The target was a SAP domain-containing protein from Chloroflexota.

Target sequence: MDFEEFLQHFRSDDLSYALKSLELPTTGNKPDRVSRLVDLEKNGTEVKQILRAFRVDDVKRAAKSVGLI

Starting nanobody, numbered sequentially along the chain: QVQLQESGGGLVQAGGSLRLSCAASGSIFTIFIMGWYRQAPGKEREQVAGIFVDGAIDYADSVKGRFTISRDNDTVYLQMNSLKPEDTAVYYCAAYVFDRNRGLRLYIYWGQGTQVTVSS

Structure prediction before any mutation:
């Protein structure tokens, strides 16, 4: 599993919240929101910085859905 | 690459307390989960506690209310109170990383383990 695949385990509203926290557009569907966060990483933003933009427990819920914990 | 070094294990009487430490080094900027696992003889490794980059925490049901995970910079702690003989195991630190140099694939790094023995 890579980071893009992990991001697909967030809800679209969670992705919207993270984008807003990072001062990025929230428009579009779930794939559009995932793509913006991936592009942010490709442009040099660290994964942990992106994940910190989510609400408390959003990352834990996604991690549980993929079986990490 | 991430290196993990556990410390703080030992022998303790039932009802006692221990505090485990795990110091991370290397590519620590890539870690998004750190946690503790344990393995008793003849059993599978099981999750004990985890702490996430956003501060969220998860505990195994068997340790809730007795164990507390915390983080200070690159070091993660496990405060173990009200210890029981059933807590006897090797405790391993783990770190979860999406590695940019490896296609952002998920990797899990493990410490060498520290023995915890709880006598009755």
């Amino acid at each position: 599993m890579d980071f893009e695949e992990f991001l697909q385990h967030f809800r679209s509203d969670d992705l919207s919240y993270a984008l807003k926290s990072l001062e990025l557009p929230t428009t579009g569907n779930k794939p559009d929101r995932v793509s913006r966060l991936v592009d942010l990483e490709k442009n040099g933003t660290e994964v942990k910085q992106i994940l910190r933009a989510f609400r408390v427990d959003d990352v834990k819920r996604a991690a549980k859905s993929v079986g990490l914990i | 690459q991430v290196q993990l070094q556990e410390s703080g294990g030992g022998l303790v009487q039932a009802g006692g307390s221990l505090r485990l430490s795990c110091a991370a080094s290397g590519s620590i900027f890539t870690i998004f989960i750190m946690g503790w696992y344990r393995q008793a003889p003849g059993k599978e490794r099981e999750q004990v506690a985890g702490i996430f980059v956003d501060g969220a925490i998860d505990y195994a049901d068997s340790v809730k209310g007795r164990f507390t995970i915390s983080r200070d910079n690159d070091t993660v702690y496990l405060q173990m109170n009200s210890l029981k003989p059933e807590d006897t195991a090797v405790y391993y630190c783990a770190a979860y990383v999406f590695d940019r140099n490896r296609g952002l694939r998920l990797y899990i790094y493990w410490g060498q383990g520290t023995q915890v023995t709880v006598s009755s």

Every structure and effect on binding described here was predicted by computation rather than measured.

In trial 1, the binder mutation Y96F was predicted to weaken binding. Y96, in CDR3, had rested against target L68 and formed a hydrogen bond to its backbone. Phenylalanine kept the packing but lacks the hydroxyl needed for that bond, which probably explains the loss. The starting design remained the parent sequence, the best so far and the basis for the next comparison.

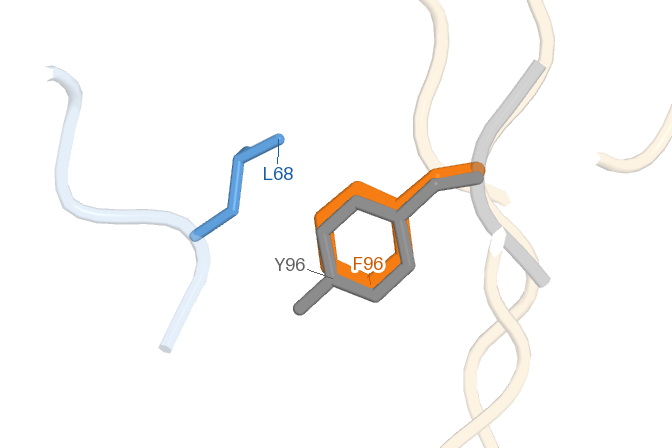
Y96F is shown beside target L68, with the old side chain in gray, the new one in orange and the target in blue. The close-ups each come from a single predicted structure, whose polar contacts are dashed; some don't hold up in repeat predictions, and the text doesn't count them.

Trial 2 introduced F29A+F98W+L104M, and predicted binding was weaker. In CDR1, alanine gave up a glancing contact with target E46. In CDR3, tryptophan met the same target residues as F98 (D2, F3, F6 and V47), while methionine kept L104's backbone hydrogen bond to target F3 but shifted its packing from F3 to V47. Binder V53 lost its packing against target R52, and new contacts elsewhere with target K60 and L68 apparently did not compensate. No single cause stood out.

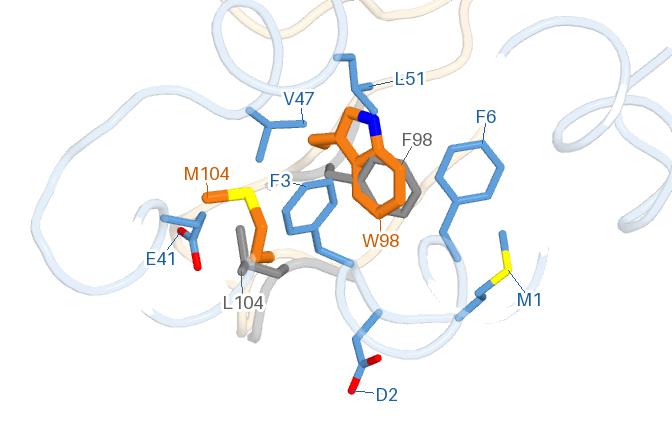
F98W and L104M are shown with target D2, F3, F6, E41 and V47.

F29L+F98Y+G103V, in trial 3, was predicted to destabilize the complex greatly. The variant could not be placed reliably on the target, leaving only the old contacts as evidence. Binder F29 and G103 had merely grazed the target, whereas F98 had sat against its nonpolar F3, F6 and V47. An added hydroxyl may be costly in such surroundings, although the mutations were not separated.

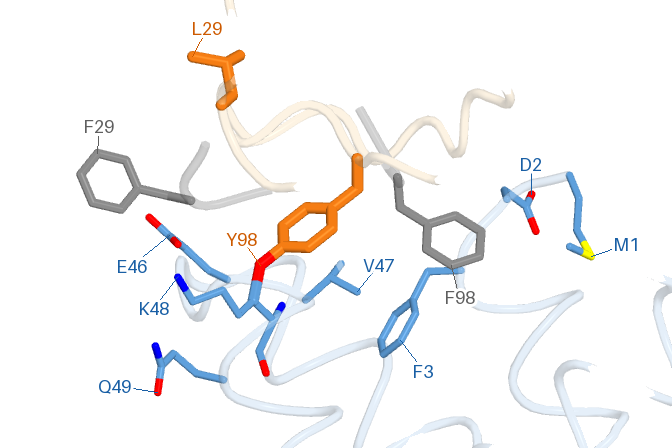
F98Y and F29L are shown near target D2, F3, E46, V47 and K48.

With Y96G+R100P+R105Y in trial 4, predicted binding was much weaker, and no dependable binding geometry emerged. All three positions lie in CDR3. Glycine removed the ring that had met target L68, and proline removed the arginine that had made a salt bridge to target E41 and a hydrogen bond to its backbone. Both can also alter a loop's shape. Binder R105 had only skimmed target M1 and D2.

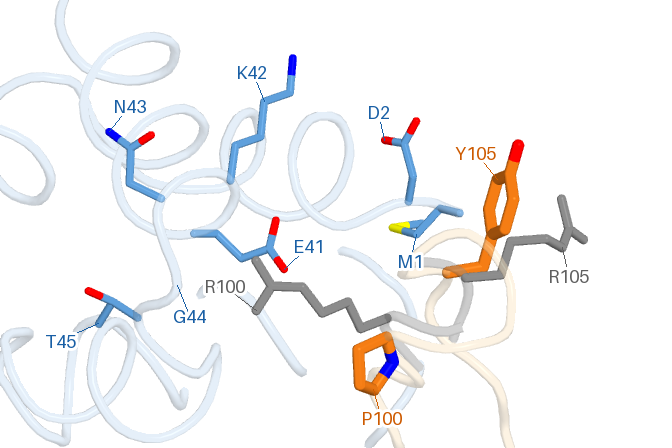
R100P and R105Y are shown with target M1, D2 and E41 through T45.

Trial 5, D58E+Y96D+L106M, was predicted to diminish binding sharply and left the binder's placement uncertain. D58, in CDR2, had touched target K60 and I69 and paired with K64; glutamate keeps the charge but carries it farther out. Binder Y96 and L106 had both leaned on target L68. Exchanging an aromatic ring for a carboxylate beside that leucine was a plausible liability, though the other mutations may have contributed.

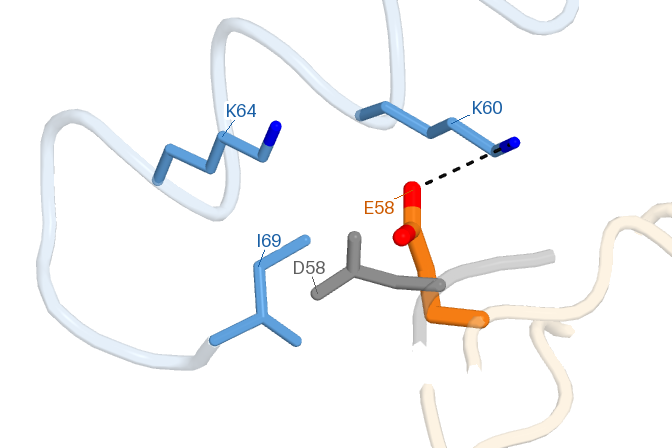
D58E is shown with target K60, K64 and I69.

The F29W+R105W+L106Y variant of trial 6 was expected to be a far weaker binder. L106 had lain against target L68 while its backbone bonded to that of target M1, and binder F29 and R105 had been peripheral. The larger aromatic groups may have crowded the interface, but the modelled complex was too uncertain to show this.

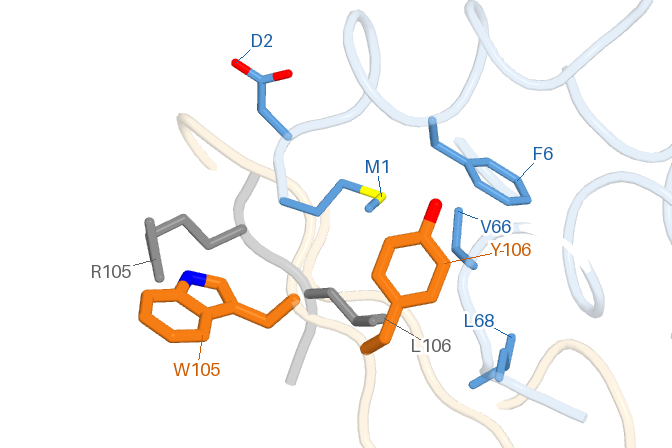
L106Y and R105W are shown near target M1, D2, F6 and L68.

Trial 7 combined F98Y+R100K, which was predicted to weaken binding severely. Both mutations are conventionally conservative, yet no credible arrangement of the complex resulted. Tyrosine added a polar group where F98 had met target F3, F6 and V47, and lysine offered fewer hydrogen bond donors than arginine near target E41. This trial alone could not distinguish their effects.

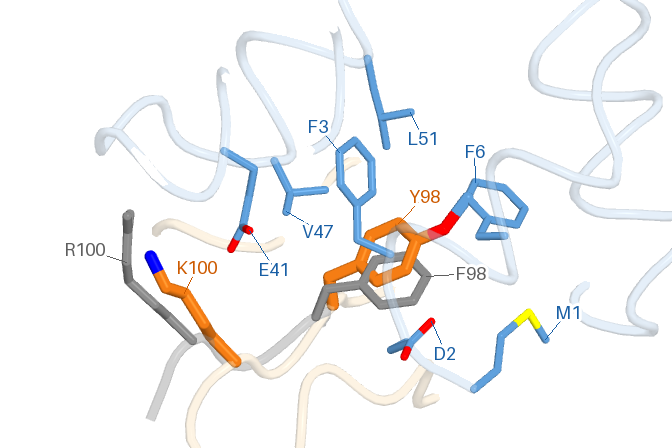
F98Y and R100K are shown with target F3, F6, E41 and V47.

In trial 8, F52N+L104E+L106K was predicted to destabilize the complex markedly. F52, in CDR2, had covered target V59, K60, A63 and I69. In CDR3, L104 had packed against target F3 and E41, and L106 against target L68. The new contacts could not be established, but polar replacements presumably sacrificed hydrophobic packing, and binder E104 may also have repelled target E41.

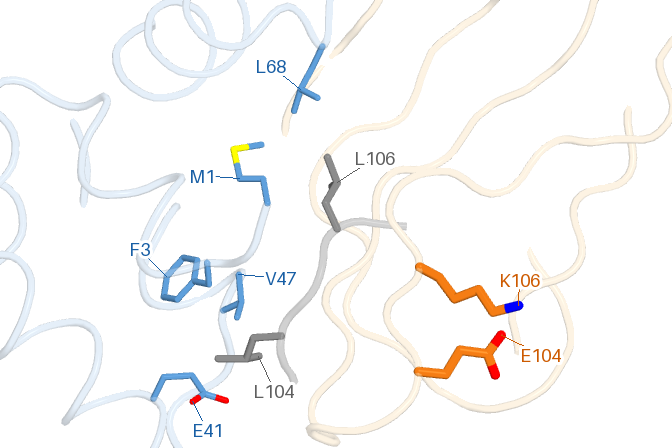
L104E and L106K are shown near target M1, F3, E41 and L68, with the variant superimposed on the parent's pose.

Predicted binding was far weaker for F32Y, the single mutation of trial 9. This CDR1 phenylalanine had nestled among target F6, L51, V59 and L68, all hydrophobic, whereas the tyrosine variant found no well-defined position. The likeliest inference was that this patch offered the hydroxyl too little room or no hydrogen bond partner.

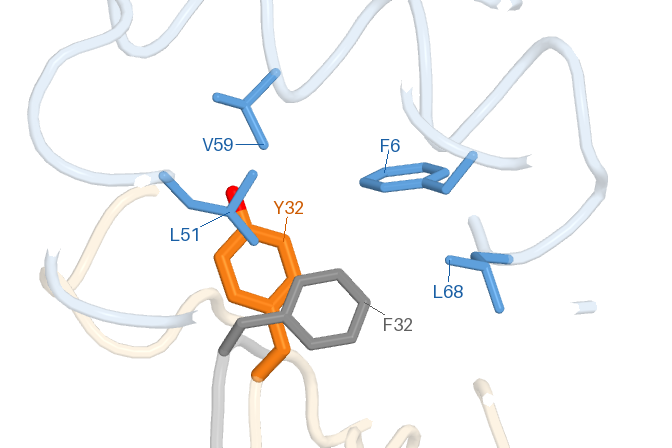
F32Y is shown among target F6, L51, V59 and L68.

In trial 10, D54T was predicted to boost binding greatly. The CDR2 aspartate had formed a hydrogen bond to the backbone of target D57. Threonine bonded instead to the backbone of target V56 and also packed against that valine. Its hydroxyl and methyl groups seem to suit a site where backbone polar atoms adjoin a nonpolar side chain, and removing a negative charge near target D57 may have helped too. D54T entered the parent sequence.

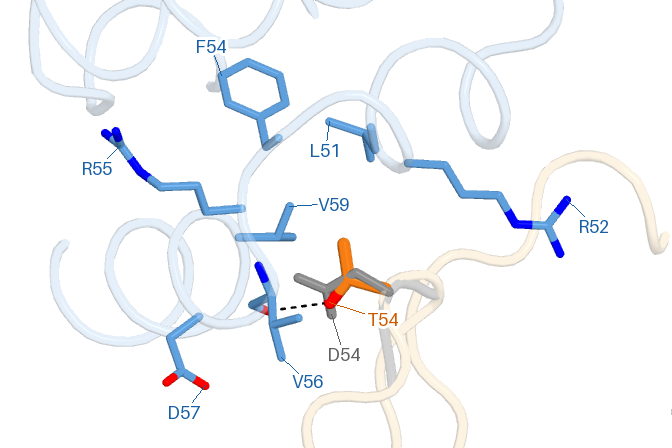
D54T is shown with target R52, V56, D57 and V59.

Trial 11 tested F32R+F52A+L104F, and predicted binding was much weaker, with no trustworthy placement of the binder. Arginine introduced a charge where F32 had met target F6 and L51, while alanine removed the ring spanning target V59, K60, A63 and I69. Either could have disrupted hydrophobic packing, so the effect of a larger residue beside target F3 and E41 remained unknown.

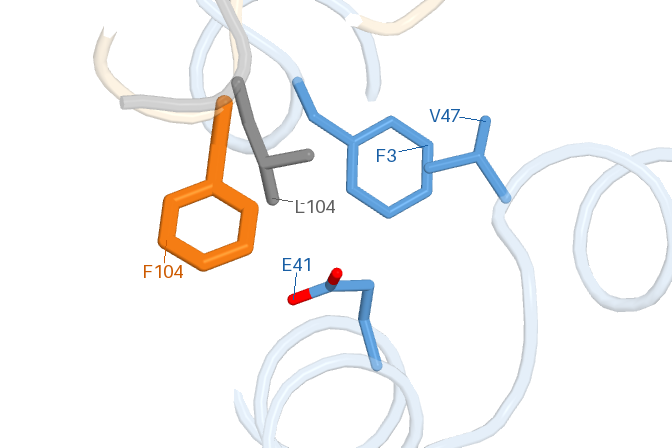
L104F is shown near target F3, E41 and V47, with the variant superimposed on the parent's pose.

F29S+T30G+I57T, in trial 12, was predicted to strengthen binding. Serine retained F29's contact with target E46 and gained a hydrogen bond between its backbone and that of target K48. That lysine also gained a hydrogen bond to the backbone of binder I28 and a salt bridge to D74 in the binder framework, and binder F32 regained packing against target V59. G30 brushed target V47, where T30 had made no lasting contact, and binder position 57 kept its backbone bond to target K60. Smaller residues may have let CDR1 settle closer, although no mutation could be credited alone. All three were carried forward.

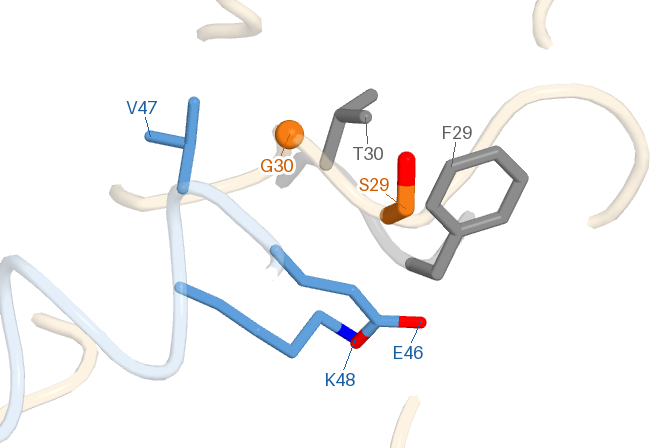
F29S and T30G are shown with target E46, V47 and K48.

Trial 13 added I28T+I33L, both in CDR1, giving a variant expected to be a stronger binder. Threonine kept the bond from its backbone to target K48, and leucine touched target I69 more lightly than isoleucine had. Elsewhere, binder F32 lost its packing with target V59, binder D58 its salt bridge with target K64, and binder Y96 its hydrogen bond with target L68. The contacts therefore did not explain the gain, but they suggested that the Y96 bond was dispensable in this setting. Both mutations joined the parent sequence.

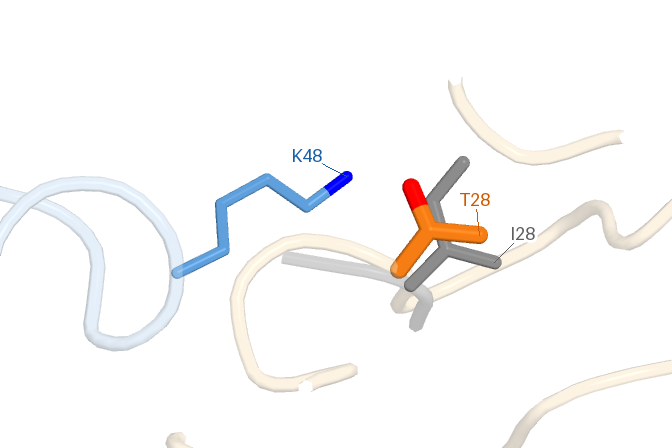
I28T is shown beside target K48.

In trial 14, S29E+V53D was predicted to diminish binding greatly. V53, in CDR2, had packed against target K48, L51 and R52; aspartate formed a salt bridge with R52 but lost L51. Binder E29 still bonded to target K48 through its backbone but no longer packed against target E46, perhaps through charge repulsion. The hydrogen bonds from binder T28 and T54 also vanished, as did the contact of binder F32 with target F6. New interactions, including the salt bridge, apparently could not offset the disturbed fit.

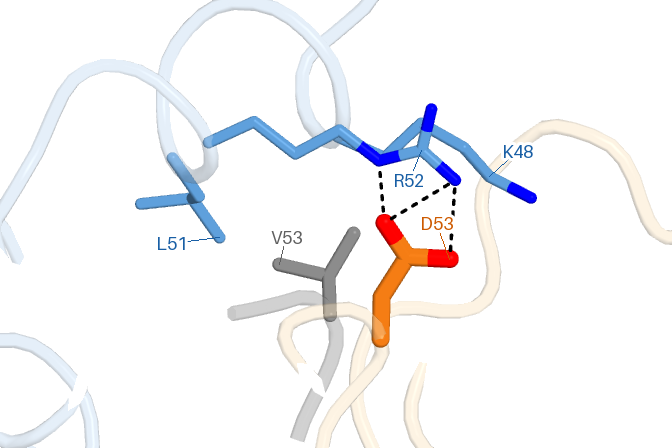
V53D is shown with target K48, L51 and R52.

The F32I+L33T+D58N variant of trial 15 was expected to be a much weaker binder. Isoleucine still met target L51 and L68 but did not reach F6, and threonine lost the faint contact with target I69. Neutral asparagine stayed against I69 but gave up both the packing and the salt bridge that D58 had made with target K60. Lost aromatic contact and lost charge pairing could both have mattered.

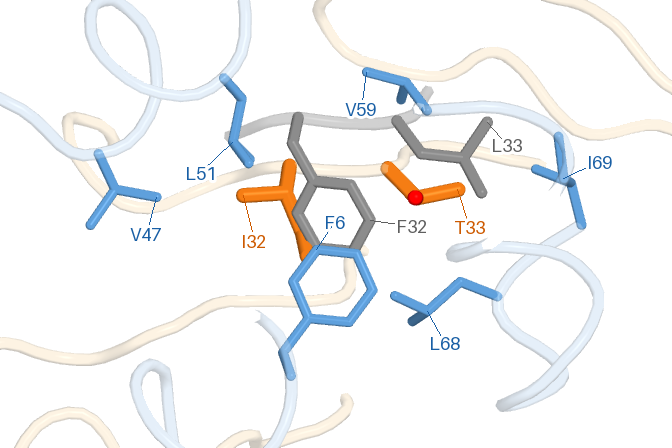
F32I and L33T are shown with target F6, L51, L68 and I69.

Trial 16, F32Q+L104V+L106F, was predicted to destabilize the complex severely, and its contacts could not be assigned with confidence. Glutamine put a polar amide where F32 had faced target F6, L51 and L68, a probable mismatch. Reshaping the CDR3 leucines may also have disturbed their backbone bonds to target F3 and M1.

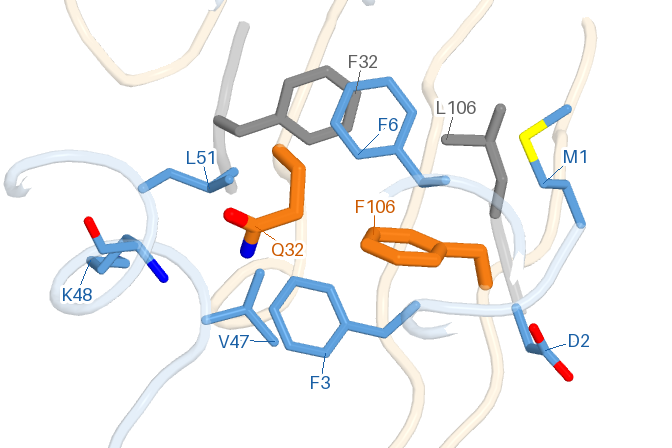
L106F and F32Q are shown near target M1, F3, F6 and L51.

R100K, in trial 17, left predicted binding essentially unchanged, and the parent sequence was retained. Lysine preserved the salt bridge with target E41 but lost arginine's hydrogen bonds to the backbone of target G44 and T45, suggesting that the charge mattered most. This made F98Y the likelier cause of the loss in trial 7, although the parent sequence had since changed.

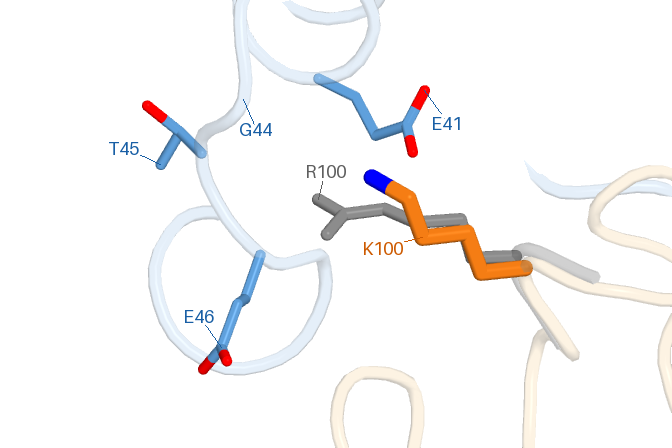
R100K is shown with target E41, G44, T45 and E46.

The best design overall came from trial 13 and carried I28T+F29S+T30G+I33L+D54T+I57T. Its interface was modelled with confidence, and its predicted binding was far stronger than that of the starting nanobody.

Final sequence: QVQLQESGGGLVQAGGSLRLSCAASGSTSGIFLMGWYRQAPGKEREQVAGIFVTGATDYADSVKGRFTISRDNDTVYLQMNSLKPEDTAVYYCAAYVFDRNRGLRLYIYWGQGTQVTVSS

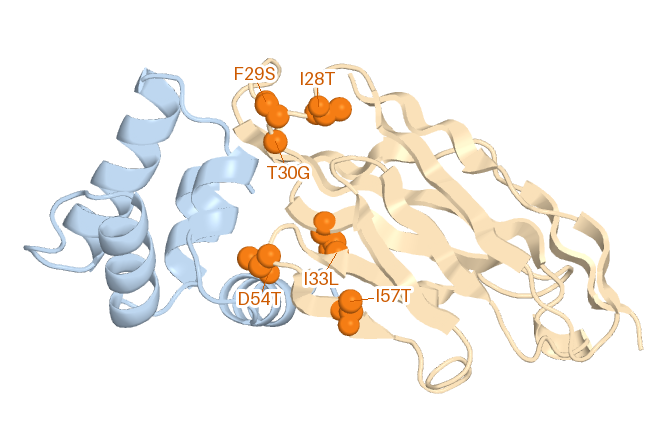
The final complex is shown with the target in pale blue, the binder in pale orange and the side chains that differ from the start as orange spheres.

The predictions favored a binder with a hydrophobic center: F32 against target F6, L51 and L68; F98 against target F3, F6 and V47; F52 across target V59, A63 and I69; and V53 beside target L51. They also favored keeping Y96 next to target L68, and L104 and L106 along the target's N terminus. Of these binder positions, only 32 and 96 were tested alone, so the other preferences are less certain.

Around that center, the clearest predicted benefit came from threonine at binder position 54, which both bonded to and packed against target V56. The favored design also had small residues at 29 and 30, with the CDR1 backbone engaging target K48, a positive charge at 100 facing target E41, and aspartate at 58 facing target K60. The predictions argued against putting charges or polar groups into the hydrophobic contacts, even a single hydroxyl on binder F32 and probably on F98.